# A nanobody against lipid-A-disaccharide synthase

How does a binder grip a surface where greasy side chains sit among charges of both signs and exposed backbone? That is the problem at this site on lipid-A-disaccharide synthase from Endomicrobiia. Every structure and binding outcome here is a computational prediction, not a measurement.

The target, possibly one domain of the enzyme: MANDKIFISAGDLSGEIHASNLVKEIKSISPLCRISAVGGGNLKSVADEFLEDIVNINAFGFLPLKQVFYLKKVLKKLETYFVKECPDKVVLVDYYGFHIFVAKLTKKLNIPVYYYISPQVWASRVGRIKKLAETVKKKYL

The starting nanobody: QVQLQESGGGLVQAGGSLRLSCAASGNISGIRQMGWYRQAPGKEREFVAAILRNGVSGYADSVKGRFTISRDNAKNTVYLQMNSLKPEDTAVYYCASYGGRYWGQGTQVTVSS

Co-folded model of the target and the binder:
């Protein structure tokens, strides 16, 4: 039985924390699932493969234009990665500006994509990360 | 289960060309991606090229411009055209699907100087 491969991306701190919790829940449901990620330290600590840190680009004093150039390079890296690794699912957490381009790429490559808008539903947070993780897992079994 | 069978390896002079083939058989109805990896003696296996069913392809930087991957969907076969071969291209070449979930047995490519 082939293990599912899921790519997860989060580009800001709050979304990245929620994304890392999603990874933990996916691993709880399906321990053999392989998770690759773009994000920050929280995703790095839980992912099976970490491709790029896009959360901390401001920590190195990047100007806004340099941030755009860097994210374009990450997008090109992701295209090659998706063709090479062929993940079963792509999950994008918040960070709309960058993630709309990632979503367009995944559609070009016929990879199912799920866009998660975190914390606007935190008032009833119980079970929602678990429900999302089960939905992501079930749609590819 | 999926069976992948490589062919077309051999000995070739530097600057020469070689074409590898990989035929897929078995339970192939879900295969969206096939590709090539290679492993030189004492080295880790490395990605070479991959192609999706819709024809989108990707290459390792070391082979861009020299290698071309293609597929014949009717024959469930993927080809790797290798031009301008160099001694450092010497390796066992493995067909793979889904980024290495299924592997062929490999075919030797040796490029002499």
């Amino acid at each position: 039985m082939a293990n599912d491969k899921i790519f997860i991306s989060a580009g800001d701190l709050s979304g990245e924390i929620h994304a890392s919790n999603l990874v933990k829940e996916i691993k709880s449901i399906s321990p053999l699932c392989r998770i690759s990620a773009v994000g920050g330290g929280n995703l790095k600590s839980v992912a099976d493969e970490f491709l790029e840190d896009i959360v901390n680009i401001n920590a190195f004093g990047f100007l806004p234009l340099k941030q755009v150039f860097y994210l374009k390079k990450v997008l090109k890296k992701l295209e090659t990665y998706f063709v090479k690794e062929c993940p079963d699912k792509v999950v994008l957490v918040d960070y709309y500006g960058f993630h709309i381009f990632v979503a367009k790429l995944t559609k070009k490559l016929n990879i199912p994509v799920y866009y998660y808008i975190s914390p606007q539903v935190w008032a009833s947070r119980v079970g929602r990360i678990k429900k999302l993780a089960e939905t992501v897992k079930k749609k590819y079994l | 289960q999926v069976q992948l069978q490589e062919s077309g390896g051999g000995l070739v002079q530097a600057g020469g060309s070689l074409r590898l083939s990989c035929a897929a058989s078995g339970n192939i109805s879900g295969i969206r991606q096939m590709g090539w990896y290679r492993q030189a003696p004492g080295k880790e296996r490395e990605f070479v090229a991959a192609i999706l069913r819709n024809g989108v392809s990707g290459y390792a930087d070391s082979v861009k411009g020299r290698f071309t991957i293609s597929r014949d969907n009717a024959k469930n076969t993927v080809y790797l055209q290798m031009n301008s071969l160099k001694p450092e291209d010497t390796a066992v070449y493995y067909c793979a699907s889904y980024g290495g979930r299924y592997w062929g047995q490999g075919t030797q490519v040796t490029v002499s100087s």

Numbering runs sequentially along each chain, without an antibody scheme. Initially, the binder's CDR2 loop covers target helix residues V83 and L109, CDR1 meets the stretch from V83 to P87, and CDR3 reaches A2, K5 and D88. Each step modifies the working design, the best so far, and is judged against it.

## CDR2 and the target helices

Step 1 changes V to K at position 56, S to K at 57 and Y to F at 98. This binder is predicted to stick far worse than the starting one. Binder V56 rested against target L109, while S57 and Y98 only grazed the surface. The variant cannot be placed reliably, perhaps because lysine suits that greasy spot poorly.

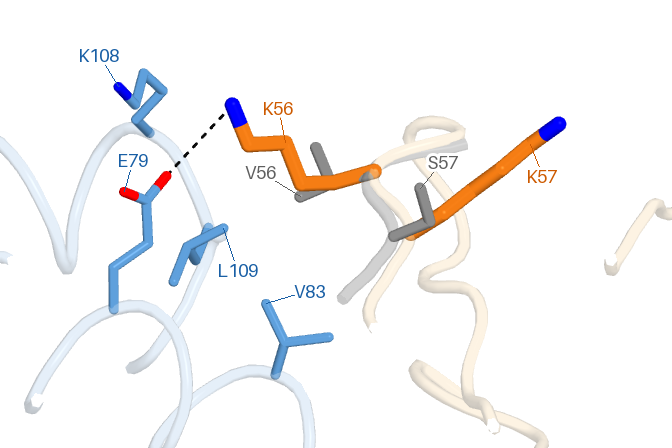
V to K at 56 and S to K at 57, with old side chains gray, new ones orange, and target V83, K108 and L109 blue. Dashes in these pictures mark polar contacts in a single prediction; the text goes by what most predictions agree on, which may be fewer bonds.

## The loops around target C86 and D88

Step 2 changes Q to L at position 33, S to T at 57 and R to Y at 101. Our model suggests that recognition suffers greatly. No dependable complex emerges. Leucine cannot reproduce Q33's hydrogen bonds to the target's V83 and K84 backbone, nor tyrosine R101's salt bridge to target D88.

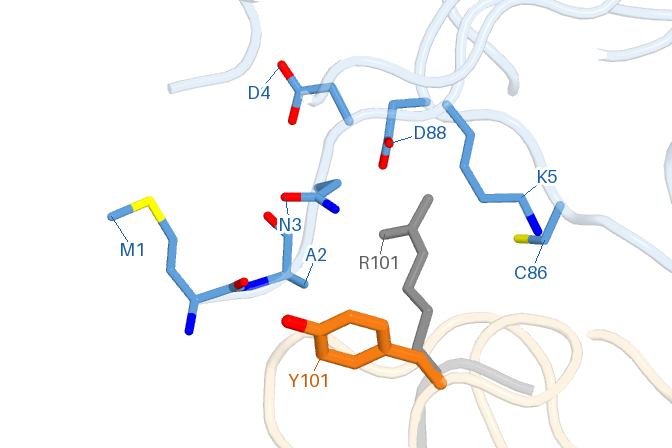
R to Y at 101, overlaid on the earlier pose, near target K5 and D88.

Step 3 changes R to Y at position 32, R to F at 101 and Y to V at 102. Binding is expected to be far looser. The arginines engaged target P87's backbone and D88's charge, while binder Y102 had no steady partner. The variant's position is uncertain, plausibly because those polar links are disrupted.

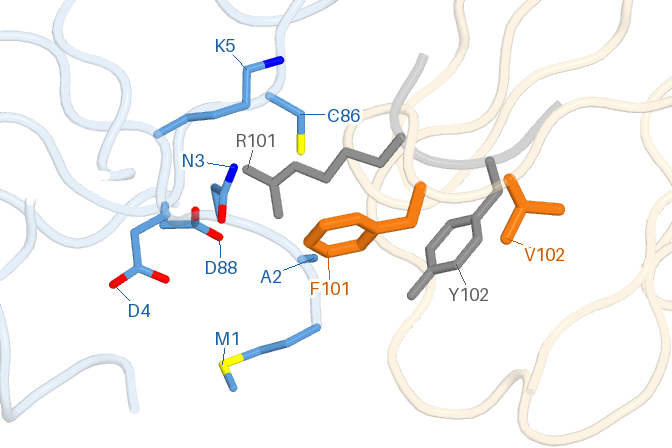
R to F at 101 and Y to V at 102, overlaid on the earlier pose, near target C86 and D88.

## The helical patch and its surroundings

Step 4 changes G to A at position 58 and Y to G at 98. Predicted engagement intensifies, and both substitutions are kept. Where G58 only brushed target V83, alanine settles against T80 and V83. Position 98 still skims target K5, E85 and C86. The added methyl may fill a gap, though removing the tyrosine could also help.

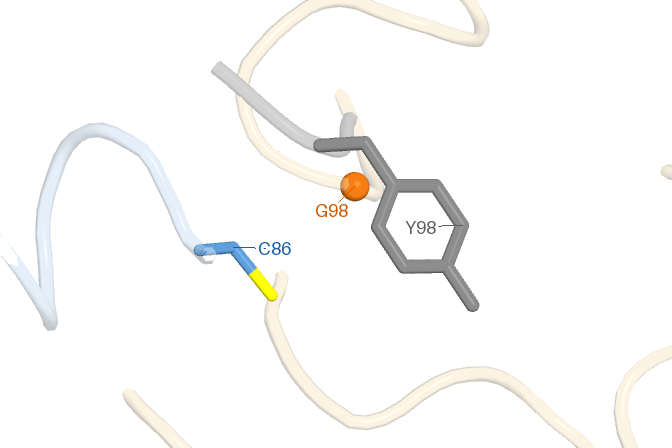
Y to G at 98, beside target C86.

Step 5 changes V to R at position 56, A to V at 58 and R to H at 101. This binder is predicted to stick far worse, with no clear bound arrangement. Arginine brings charge to target L109, valine may crowd target T80 and V83, and mostly neutral histidine is a poor partner for target D88.

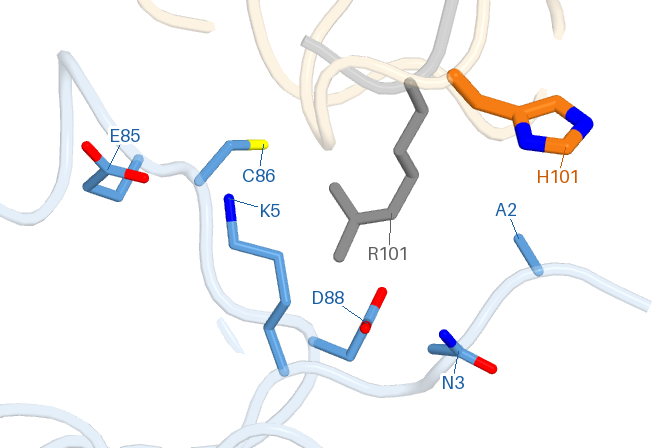
R to H at 101, overlaid on the earlier pose, near target K5 and D88.

Step 6 changes I to P at position 28, S to Y at 29 and V to I at 56. Our model suggests enhanced recognition, and all three join the working design. Isoleucine keeps valine's contact with target L109 and also reaches K108. That wider packing may explain the gain, although positions 28 and 29, without steady contacts here, could shape CDR1.

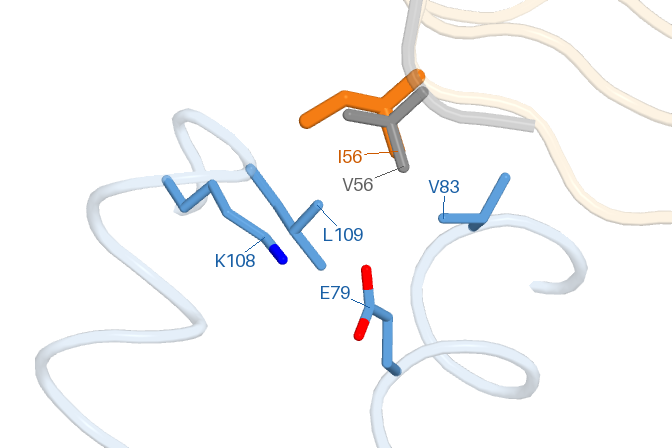
V to I at 56, beside target K108 and L109.

## CDR3 and the neighbouring loops

Step 7 changes Q to L at position 33 and R to N at 101. Binding is expected to be far weaker, and no reliable placement is found. Leucine again lacks Q33's hydrogen-bonding group. Asparagine is shorter than R101, which now also bonds to the target's C86 backbone, and offers D88 no charge.

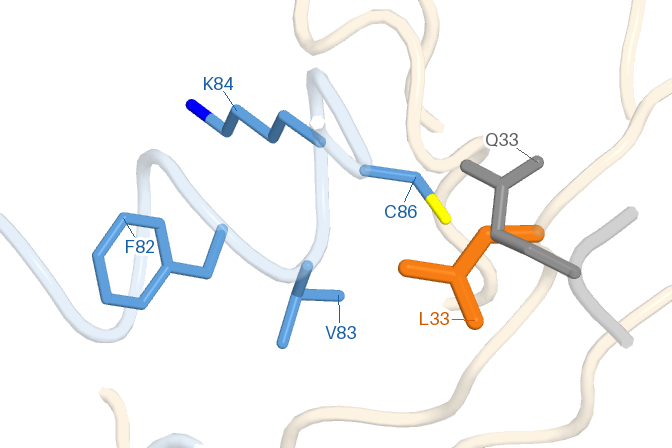
Q to L at 33, beside target V83, K84 and C86.

Step 8 changes A to Y at position 58, G to R at 99 and R to D at 101. Computed engagement wanes sharply, leaving the complex unresolved. Aspartate probably repels target D88. Added bulk may also disturb A58's fit and the hydrogen bond between G99's backbone and target K5.

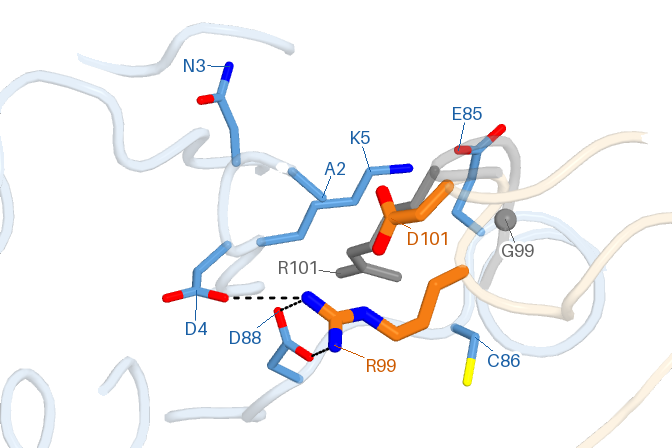
G to R at 99 and R to D at 101, near target K5 and D88.

Step 9 changes L to S at position 52, G to W at 99 and R to Y at 101. This binder is predicted to stick far worse and finds no convincing seat. Serine offers little to replace L52's greasy contact with target V83 and L109, and neither aromatic can form a salt bridge with target D88.

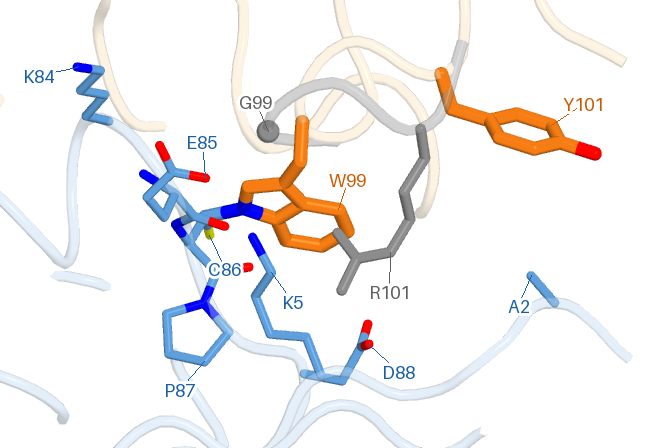
G to W at 99 and R to Y at 101, near target K5, C86 and D88.

Step 10 changes R to Y at position 32, G to D at 99 and R to K at 101. Our model suggests severely hindered recognition, with no trustworthy geometry. R32 was only brushing target D88. Lysine keeps R101's charge but lacks its branched hydrogen-bonding tip, and D99 may be unwelcome near target E85.

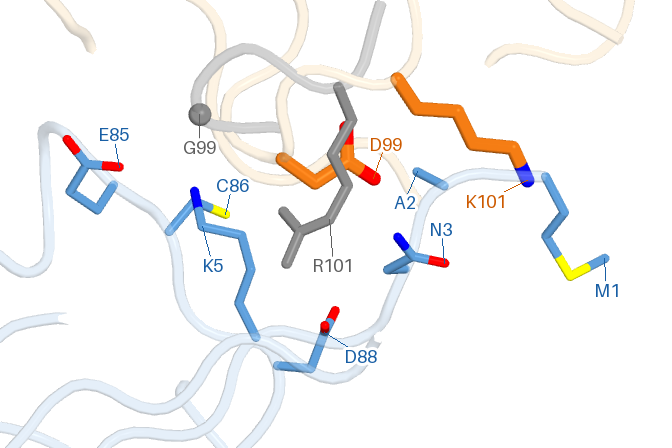
R to K at 101 and G to D at 99, overlaid on the earlier pose, near target K5, E85 and D88.

Step 11 changes L to I at position 52, N to F at 54 and R to G at 101. Binding is expected to loosen greatly, and the placement becomes uncertain. Glycine removes the side chain that spanned target A2, K5 and D88, while phenylalanine cannot copy N54's hydrogen bond to the target's K108 backbone.

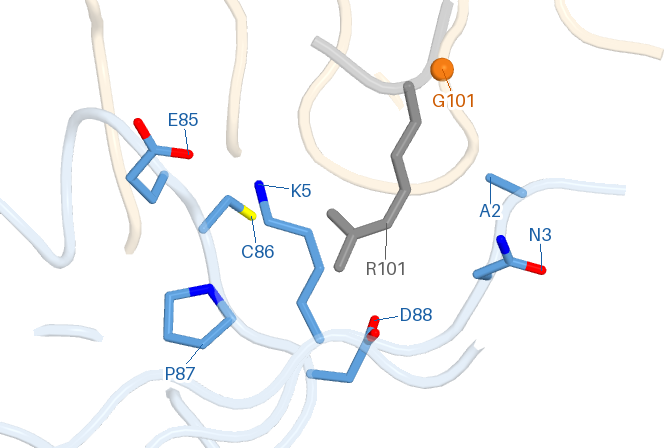
R to G at 101, overlaid on the earlier pose, near target A2, K5 and D88.

Step 12 changes A to F at position 58 and R to G at 101. Predicted engagement falls steeply, with no settled complex. Losing the salt bridge could be responsible, as could forcing a ring into alanine's place against target T80 and V83.

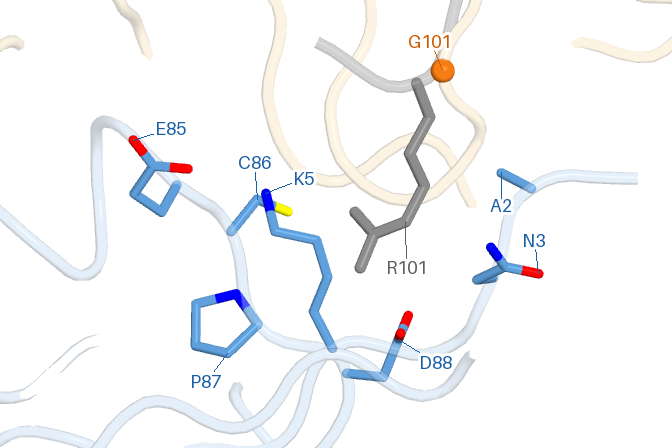
R to G at 101, overlaid on the earlier pose, near target C86, P87 and D88.

Step 13 changes R to K at position 32, A to R at 58 and R to W at 101. This binder is predicted to stick far worse, and its orientation is unclear. Tryptophan has size but no charge for target D88, and arginine may be too long for the space beside target V83.

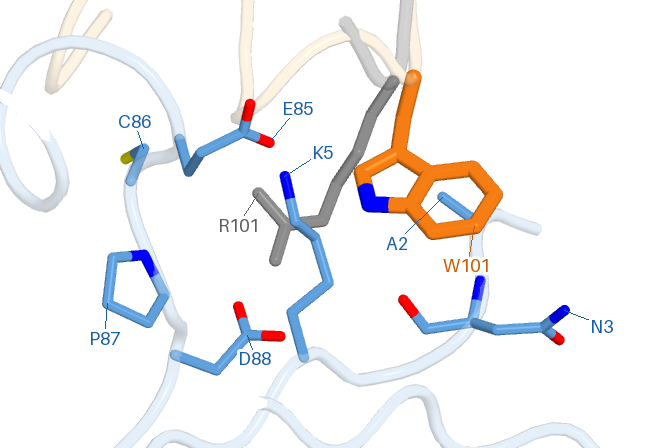
R to W at 101, overlaid on the earlier pose, near target K5 and D88.

## The edge at target K108

Step 14 changes N to Y at position 54 and I to V at 56. Our model suggests that this hinders recognition. Tyrosine loses the hydrogen bond to the target's K108 backbone and finds no steady replacement. Valine retains target L109 but gives up K108, so either loss could matter.

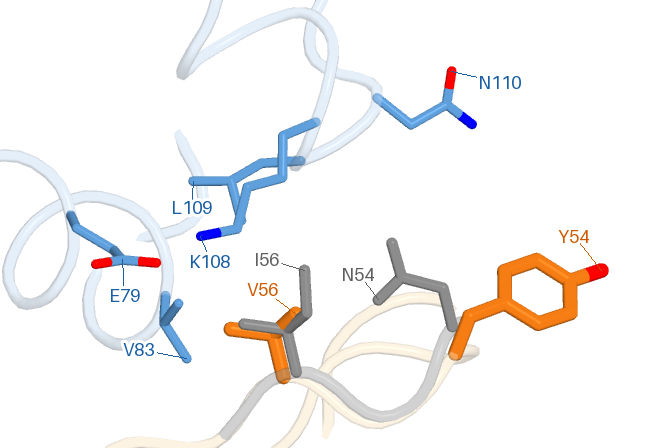
I to V at 56 and N to Y at 54, near target K108, L109 and N110.

## From target V83 to the N-terminus

Step 15 changes R to L at position 32, S to Y at 57 and G to A at 99. Binding is expected to be far weaker. Position 32 loses its light touch on target D88, and 57 still grazes target V83. Alanine leans on target E85 in place of glycine's bond to K5. The unchanged binder R101 loses contact with target K5 and the C86 backbone, suggesting that CDR3 shifts.

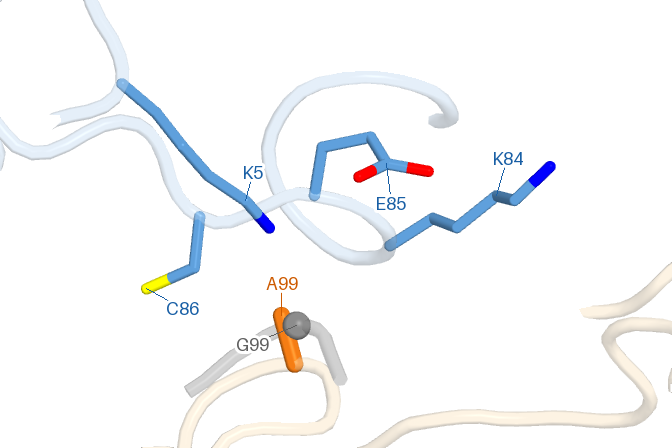
G to A at 99, near target K5 and E85.

Step 16 changes G to D at position 30, I to L at 31 and S to A at 57. Predicted engagement strengthens, and all three are carried forward. Their own contacts do not explain it: 30 and 31 still lack steady partners, and 57 still skims target V83. The effect may be indirect, since binder R32 gains a salt bridge to target D88 and a hydrogen bond to C86's backbone, while binder R101 bonds to target N3's backbone.

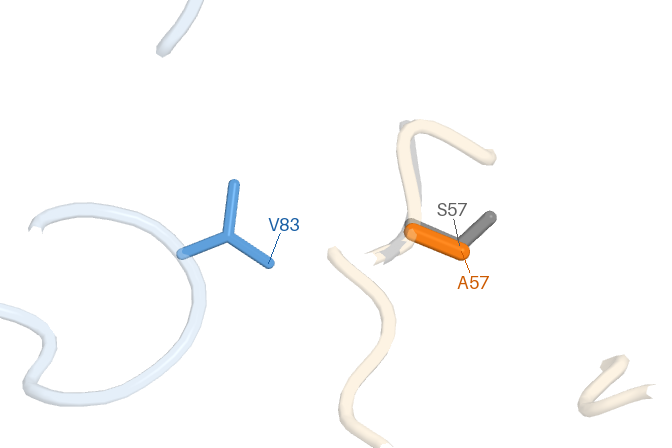
S to A at 57, beside target V83.

Step 17 changes A to Q at position 50, G to E at 98 and R to K at 101. This binder is predicted to stick far worse, with no credible placement. Glutamine may crowd target V83 where alanine fitted, glutamate may repel target E85, and lysine probably cannot reproduce R101's bonds to the target backbone.

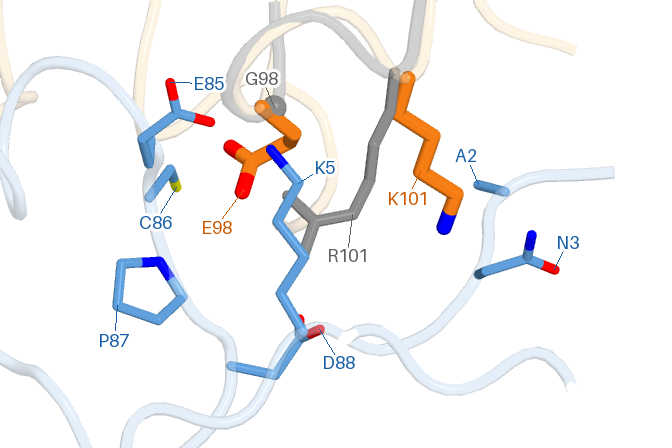
R to K at 101 and G to E at 98, overlaid on the earlier pose, near target N3, E85 and D88.

## The whole interface

The best design comes from step 16, includes the substitutions of steps 4 and 6, and is predicted to bind far better than the start: QVQLQESGGGLVQAGGSLRLSCAASGNPYDLRQMGWYRQAPGKEREFVAAILRNGIAAYADSVKGRFTISRDNAKNTVYLQMNSLKPEDTAVYYCASGGGRYWGQGTQVTVSS

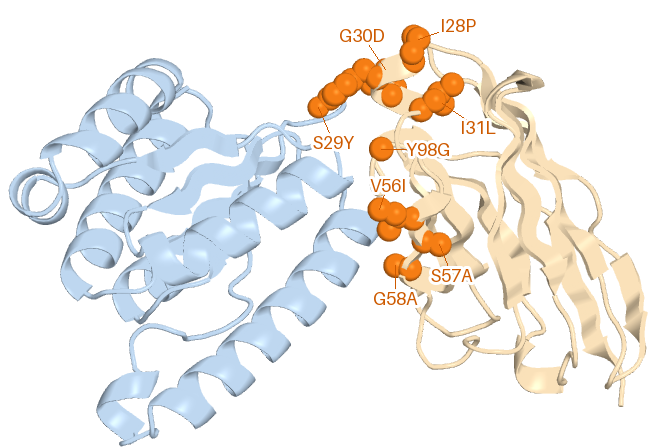
The final complex, with the target pale blue, the binder pale orange and side chains that differ from the start as orange spheres.

The predictions favor hydrophobic side chains against the target helices: small A50 and A58 at target V83, larger L52 and I56 at L109, and F47 along K84. For the target's exposed backbone, they favor the binder's amides Q33 and N54.

Around target D88, they favor arginines at binder positions 32 and 101, even though R101 lies near the like charge of target K5. Binder Y29 also hydrogen-bonds to D88 in the final, confidently modelled interface, and glycine at 99 presents its backbone to K5.

The predictions argue against bulk at 50, 58 or 99, positive charge at 56, and replacing R101, even with lysine. Every variant lacking that arginine fares far worse, but each carries other substitutions too, so these preferences remain inferences.